# Reading a nanobody's interface with a DUF4325 domain-containing protein

Target, a bacterial DUF4325 domain-containing protein: MLIKVKSLVGTSVSSRKDGRKLRRKILDTLANSQESVIVDFGGMEIASVSFLDEGIALLLEDITIEEMGKKVKVINIDELDRKLLNFITLSRKKERDTLQQGE

Starting nanobody: QVQLVESGGGLVQAGGSLRLSCAASGRIFSRYIVGWFRQAPGKERDIVAAINYGDGSTYYADSVKGRFTISRDNAKNTVYLQMNSLKPEDTAVYYCNAAKLRKSGSESDDSWGQGTQVTVSS

Predicted complex (target, then binder):
């Protein structure tokens, strides 16, 4: 299943509103199919930590990081944005692991 | 919503150093990621460095790793970017950014400063 992010939210994204549209589409697609989802950032100008967090990293509220790695494939994202997304995602995982270990 | 004000930009010779400051009007809490982006003329705005306020972990773009250091001073509610060994390629407007990582979706978008110009002459 392919999601063209530019078609869904436009070229320039700076908002959690746009991120919520993307995240909802990913979750709906995963719920309706057992296939992996390809998230295509071709043609995008990503200038927002909040967009990447809301659209992708926040998936960790619904699926495990292992499921994310298997079922959600991000393509056509420049390397700086990919590394930023990874940093945000790991930040959320560390916080979640701490809460789950919590007393 | 925090408000951010950058300072410390200017003109510097290649090989020189500058320290950028980002003062926040509201408190920056453990669930914030604070970072620096830059935008060179004719280019997209790109991440330079970020710090997770919760655990102090940092991220650096490969082009600045080893030369730039992001840090924080909680008493002054300020984030710094120490820029050493500056190159003409580092010339850009530098923007401070803060994003709150909420447990279940955030009500607010990123906070951005106004930007501060850094010009590195050869």

The target site is mostly helical, with hydrophobic Val49, Leu80, Leu84, Phe87 and Ile88 among charged residues such as Arg16, Lys83, Arg92 and Glu95. Numbering is sequential, not an antibody scheme. Below, the residue mutated or making a contact is the binder's, and its partners are the target's. All structures and binding outcomes are computed, with no experiment behind them.

## The CDR2 and CDR3 contacts

Q: Leu101 packs against target Asp53 and Arg92. Is it true that Leu101 to Pro would impair recognition?

A: True, predicted recognition is greatly impaired, and no reliable complex emerges. Proline may distort the loop or remove needed packing. The starting design stays.

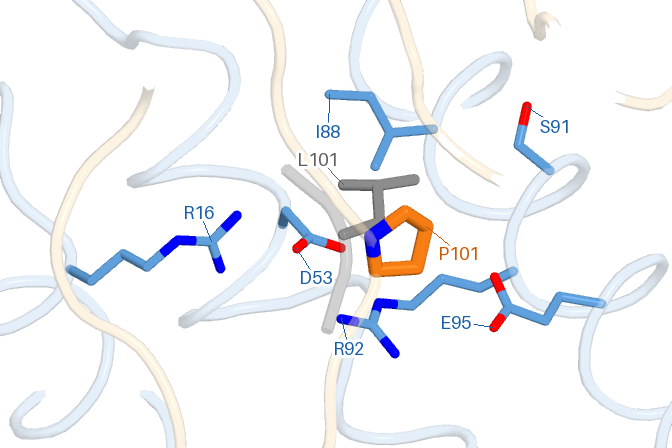
Leu101 to Pro is shown near Asp53 and Arg92, with the old side chain gray, the new orange and target residues blue. These views use one predicted model apiece and draw its polar contacts as dashes; a bond that most other predictions lack is treated as absent in the text.

Q: Thr58 grazes Phe87, while the Arg102 and Ser108 backbones hydrogen-bond to Arg92 and Arg16, respectively. Do Thr58 to Ala, Arg102 to Lys and Ser108 to Gly give a stronger or weaker binder?

A: A stronger one, as modelled, and all three carry forward. Both backbone bonds persist, Lys102 adds packing against Arg16, and binder Ile33 trades Ile88 for Val49. No single mutation can be credited.

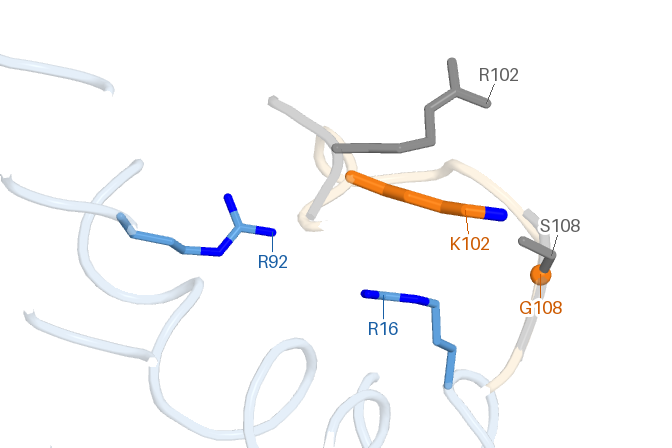
Arg102 to Lys and Ser108 to Gly appear with target Arg16 and Arg92.

Q: Tyr59 lies against Lys83 and Phe87, and Ala99 against Val49. How would you rate Tyr59 to Phe with Ala99 to Val?

A: Highly beneficial, by prediction; this becomes the best design so far. Phe59 adds Leu84 and Val99 adds Ser50. Shedding a hydroxyl and enlarging a nonpolar side chain plausibly suit these hydrophobic surfaces.

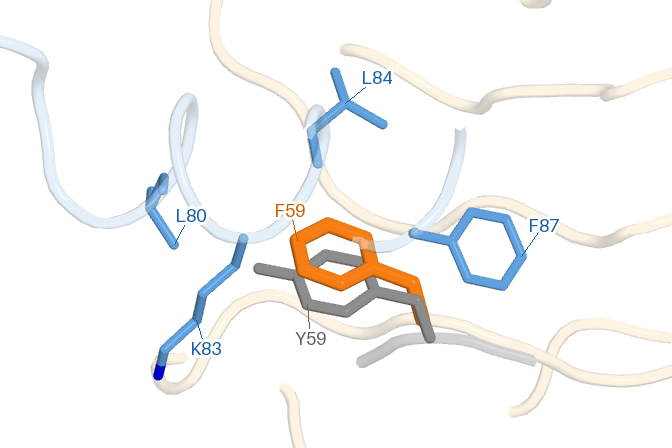
Tyr59 to Phe appears with target Leu80, Lys83, Leu84 and Phe87.

Q: Ala58 grazes Phe87, Val99 contacts Val49 and Ser50, and Lys102's backbone bonds to Arg92. Would Ala58 to Met, Val99 to Thr and Lys102 to Trp be worth keeping?

A: No, predicted binding declines. Those contacts survive and Trp102 meets Arg16, but Ile33 loses Val49. Threonine's polarity may suit Val49 poorly.

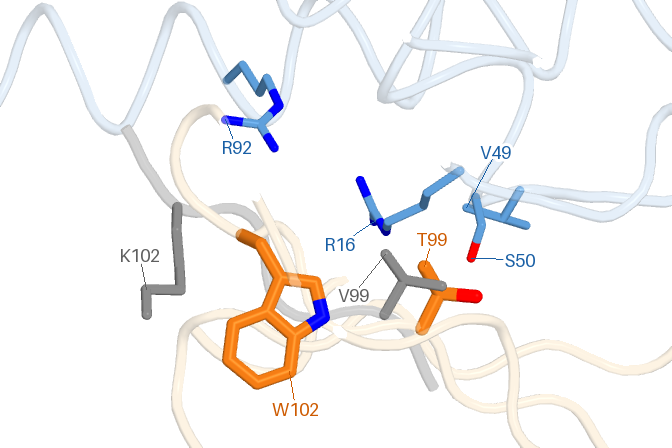
Lys102 to Trp and Val99 to Thr appear with target Arg16, Val49 and Arg92.

Q: Lys103 only brushes Leu58 and Glu61. How does Lys103 to Arg affect the thermodynamic favorability of binding?

A: It goes up in the prediction, giving a new best design so far. Arg103 makes the same marginal contacts, which leave the gain unexplained.

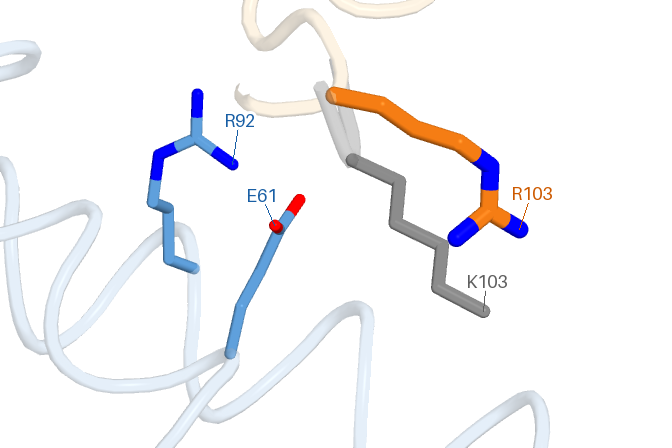
Lys103 to Arg appears with target Glu61 and Arg92.

## Around target Phe87 and Arg16

Q: Ile28 has no steady partner; Phe59 contacts Leu80, Lys83, Leu84 and Phe87; Lys102 now engages Arg16, Glu54 and Arg92. With Ile28 to Pro, Phe59 to Tyr and Lys102 to Pro, do we lose affinity?

A: Yes, predicted affinity falls sharply. Tyr59 misses both leucines, Pro102 cannot salt-bridge to Glu54, and Ile33 loses its packing. Any of these could contribute.

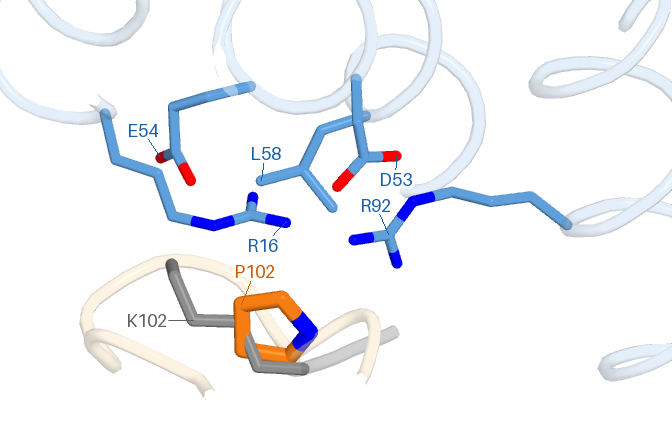
Lys102 to Pro appears with target Arg16, Glu54 and Arg92.

Q: Phe59 covers the Leu80 to Phe87 patch, Leu101 contacts Ser91 and Arg92, and Asp110 bonds to Arg16 and Ser50. Is it true that Phe59 to Met, Leu101 to Tyr and Asp110 to Leu would impair recognition?

A: True, and severely in the model. Tyr101 adds Glu95, but Met59 keeps only Leu84 and Phe87, and Leu110 disengages. Losing aspartate's salt bridge and hydrogen bond probably contributes.

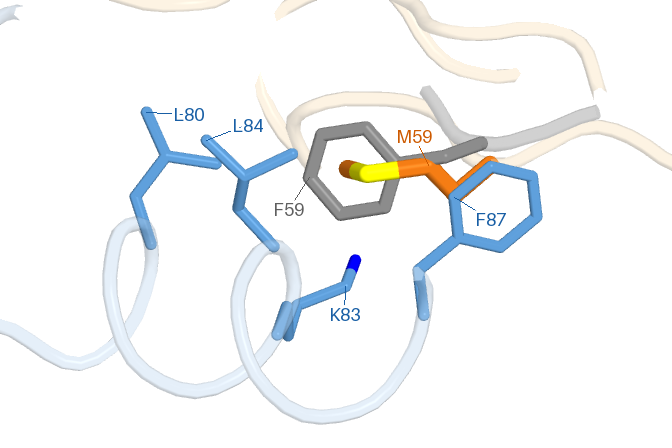
Phe59 to Met appears with target Leu80, Leu84 and Phe87.

Q: Ile33 contacts Val49, Phe87 and Ile88, Lys102 pairs with Glu54, and Gly108 skims Arg16. Do Ile33 to Trp, Lys102 to Asn and Gly108 to Ala give a stronger or weaker binder?

A: A much weaker one, as computed. Trp33 trades Ile88 for Leu84, and Asn102 keeps only the backbone bond to Arg92. Added bulk and lost charge are both plausible causes.

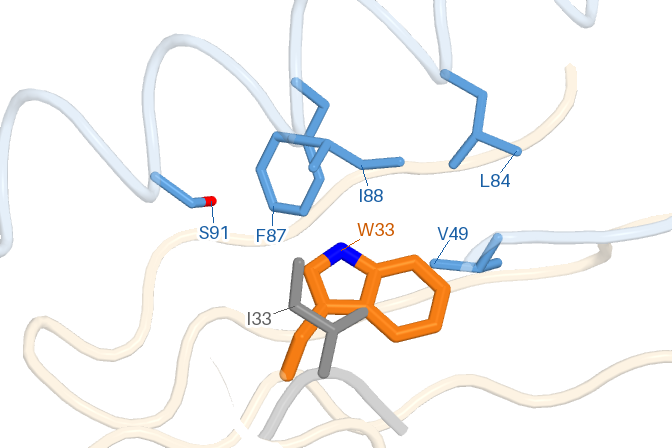
Ile33 to Trp appears with target Val49, Leu84, Phe87 and Ile88.

Q: Asn52 hydrogen-bonds to Ser91, and Gly108 skims Arg16. How would you rate Asn52 to Thr with Gly108 to Glu?

A: Harmful, most likely, to predicted binding. Thr52 rests against Phe87 without the Ser91 bond, a loss that may matter, and Glu108 forms no salt bridge with Arg16.

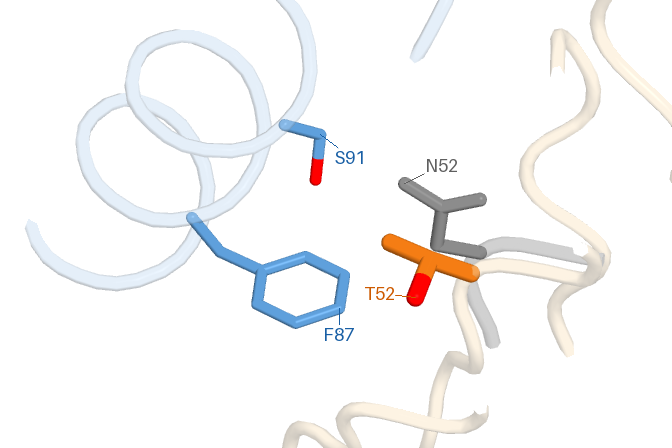
Asn52 to Thr appears with target Phe87 and Ser91.

## Along the target's Leu80 to Glu95 stretch

Q: Ser57 brushes Phe87 and Lys94, Leu101 contacts Ser91 and Arg92, and Ser104 engages Leu58 and Glu61. Would Ser57 to Val, Leu101 to Phe and Ser104 to Gly be worth keeping?

A: No, modelled binding declines steeply. Phe101 adds Asp53 and Ile88, but Gly104 loses the hydrogen bonds to Glu61. Packing also slips elsewhere, perhaps because the ring shifts the binder.

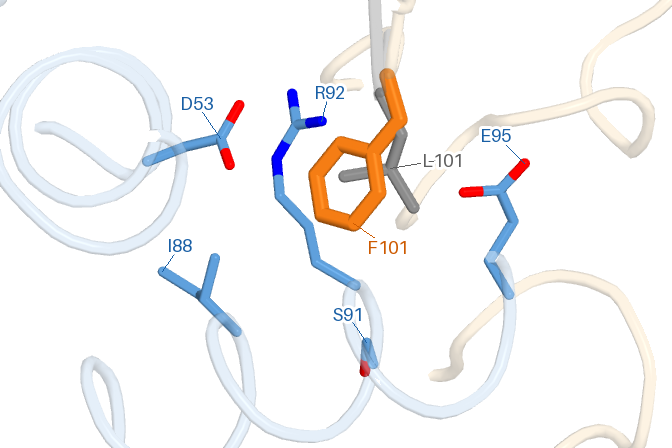
Leu101 to Phe appears with target Asp53, Ile88 and Arg92.

Q: Phe59 reaches Leu80 and Leu84, Val99 contacts Val49 and Ser50, and Lys102 pairs with Glu54. How do Phe59 to Tyr, Val99 to Ser and Lys102 to Arg affect the favorability of binding?

A: Computed favorability drops greatly. Tyr59 bonds to Leu80's backbone but loses the leucine packing, Ser99 loses Ser50, and Arg102 approaches positive Arg20. Poorer packing and repulsion may both count.

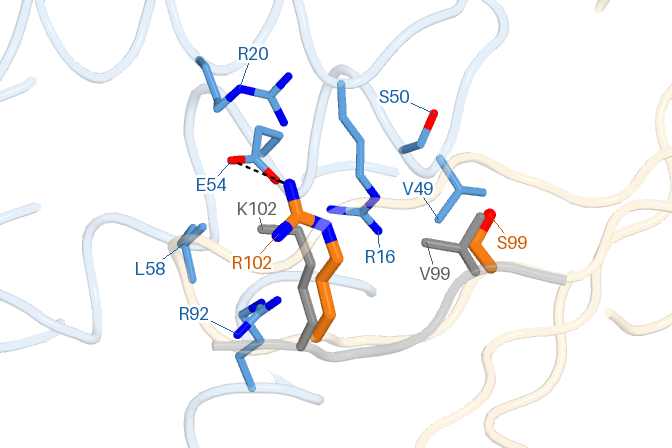
Lys102 to Arg and Val99 to Ser appear with target Arg20, Val49 and Glu54.

Q: Ile51 grazes Phe87, Asn52 bonds to Ser91, and Phe59 covers the patch beside Lys83. With Ile51 to Trp, Asn52 to Gln and Phe59 to Lys, do we lose affinity?

A: Yes, predicted affinity plunges, and the variant cannot be placed reliably. A charge on the hydrophobic patch or crowding by tryptophan could be responsible.

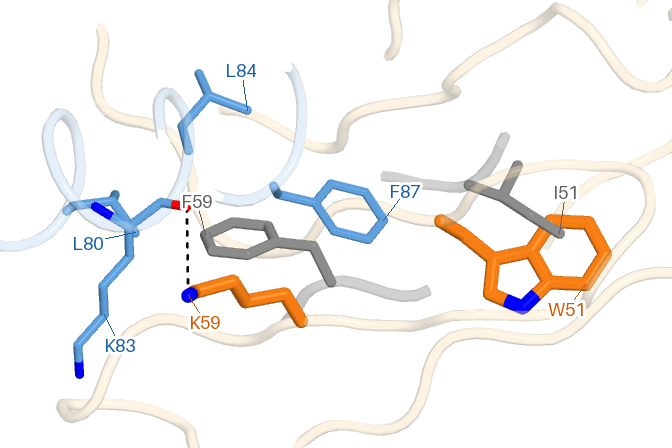
Phe59 to Lys and Ile51 to Trp appear with target Lys83, Leu84 and Phe87.

Q: Leu101 rests against Ser91 and Arg92. Is it true that Leu101 to Gly would impair recognition?

A: True, predicted recognition suffers greatly, with no dependable binding arrangement. Together with the proline result, this suggests that leucine anchors the loop or preserves its shape.

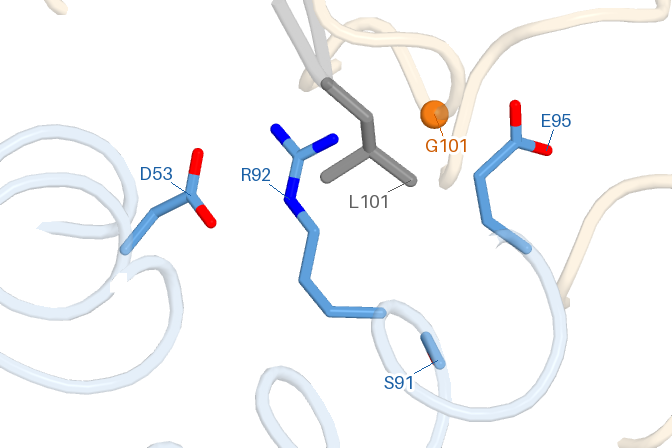
Leu101 to Gly appears with target Ser91 and Arg92.

Q: Ala58 grazes Phe87, Leu101 contacts Ser91 and Arg92, and Gly108 skims Arg16. Do Ala58 to Val, Leu101 to Phe and Gly108 to Asp give a stronger or weaker binder?

A: A far weaker one, by prediction. Phe101 again adds Asp53 and Ile88, and Asp108's backbone bonds to Arg16, yet Ile33 loses Val49 and Lys102 loses Arg16. The new contacts may come at the expense of overall fit.

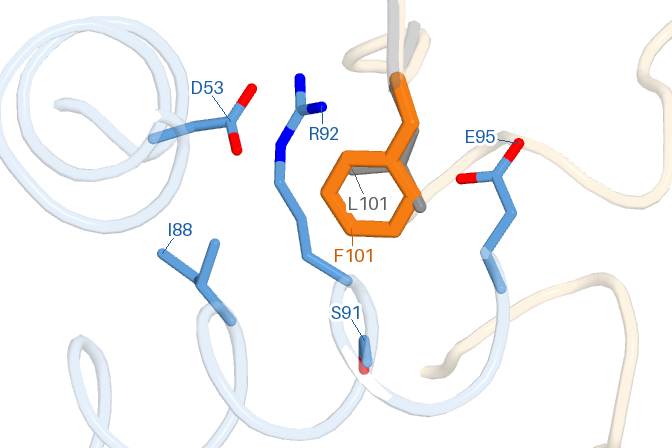
Leu101 to Phe appears with target Ile88, Ser91 and Arg92.

## Around target Val49 and Ser91

Q: Asn52 bonds to Ser91, and Asn97 brushes Val49. How would you rate Asn52 to His with Asn97 to Gly?

A: Most likely harmful, as modelled. Gly97 has no steady partner, and His52 hydrogen-bonds to Glu95 instead of Ser91. Binder Arg31 loses its Glu95 salt bridge, possibly through competition.

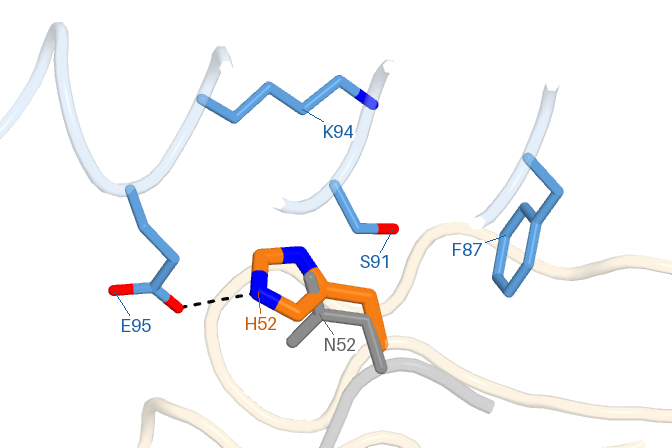
Asn52 to His appears with target Ser91 and Glu95.

Q: Ile33 spans Val49, Phe87 and Ile88. Would Ile33 to Leu be worth keeping?

A: No, predicted binding declines. Leu33 keeps Ile88 and gains Ser91 but loses Val49 and Phe87. Since these side chains are isomers, shape probably matters.

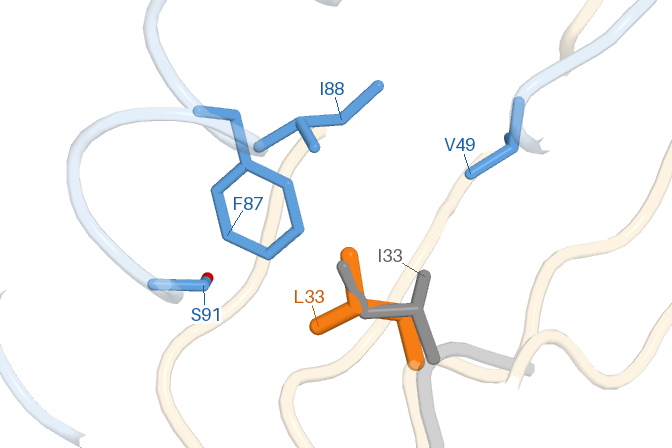
Ile33 to Leu appears with target Val49, Phe87 and Ile88.

Q: Leu101 contacts Ser91 and Arg92, and Asp110 bonds to Arg16 and Ser50. With Leu101 to Met and Asp110 to Ser, do we lose affinity?

A: Yes, computed affinity falls steeply. Met101 keeps both partners while Ser110 keeps neither, which points toward the lost aspartate without isolating it.

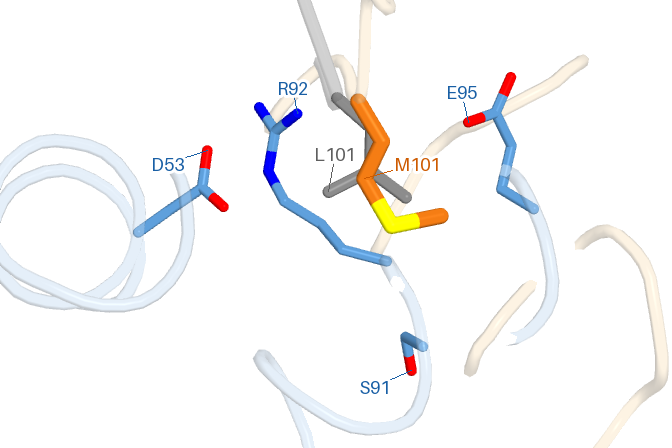
Leu101 to Met appears with target Ser91 and Arg92.

## The whole interface

The best design overall: QVQLVESGGGLVQAGGSLRLSCAASGRIFSRYIVGWFRQAPGKERDIVAAINYGDGSAFYADSVKGRFTISRDNAKNTVYLQMNSLKPEDTAVYYCNAVKLKRSGSEGDDSWGQGTQVTVSS

It carries Thr58 to Ala, Tyr59 to Phe, Ala99 to Val, Arg102 to Lys, Lys103 to Arg and Ser108 to Gly. Its interface is confidently modelled, and its predicted binding far exceeds that of the start.

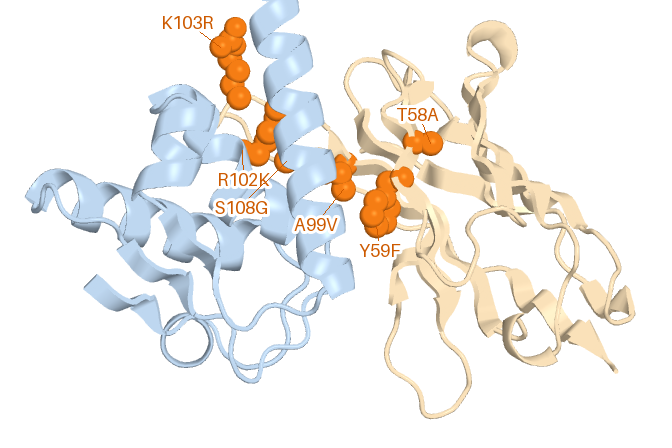
The final complex shows the target in pale blue, the binder in pale orange and mutated side chains as orange spheres.

The predictions favor well-fitted nonpolar binder side chains: Phe59 on the Leu80 to Phe87 patch, Ile33 spanning Val49 and Phe87, Val99 against Val49, and Leu101 against Ser91 and Arg92. Around these they favor polar partners: Asp110 for Arg16 and Ser50, Lys102 for Glu54, Asn52 for Ser91, and Ser104 for Glu61. Arginine is preferred to lysine at binder position 103, for unclear reasons.

Single mutations argue against proline or glycine at binder position 101 and leucine at 33. Combined variants suggest, less certainly, avoiding aromatic rings at 101, polar groups at 59 or 99, and loss of charge at 102 or 110.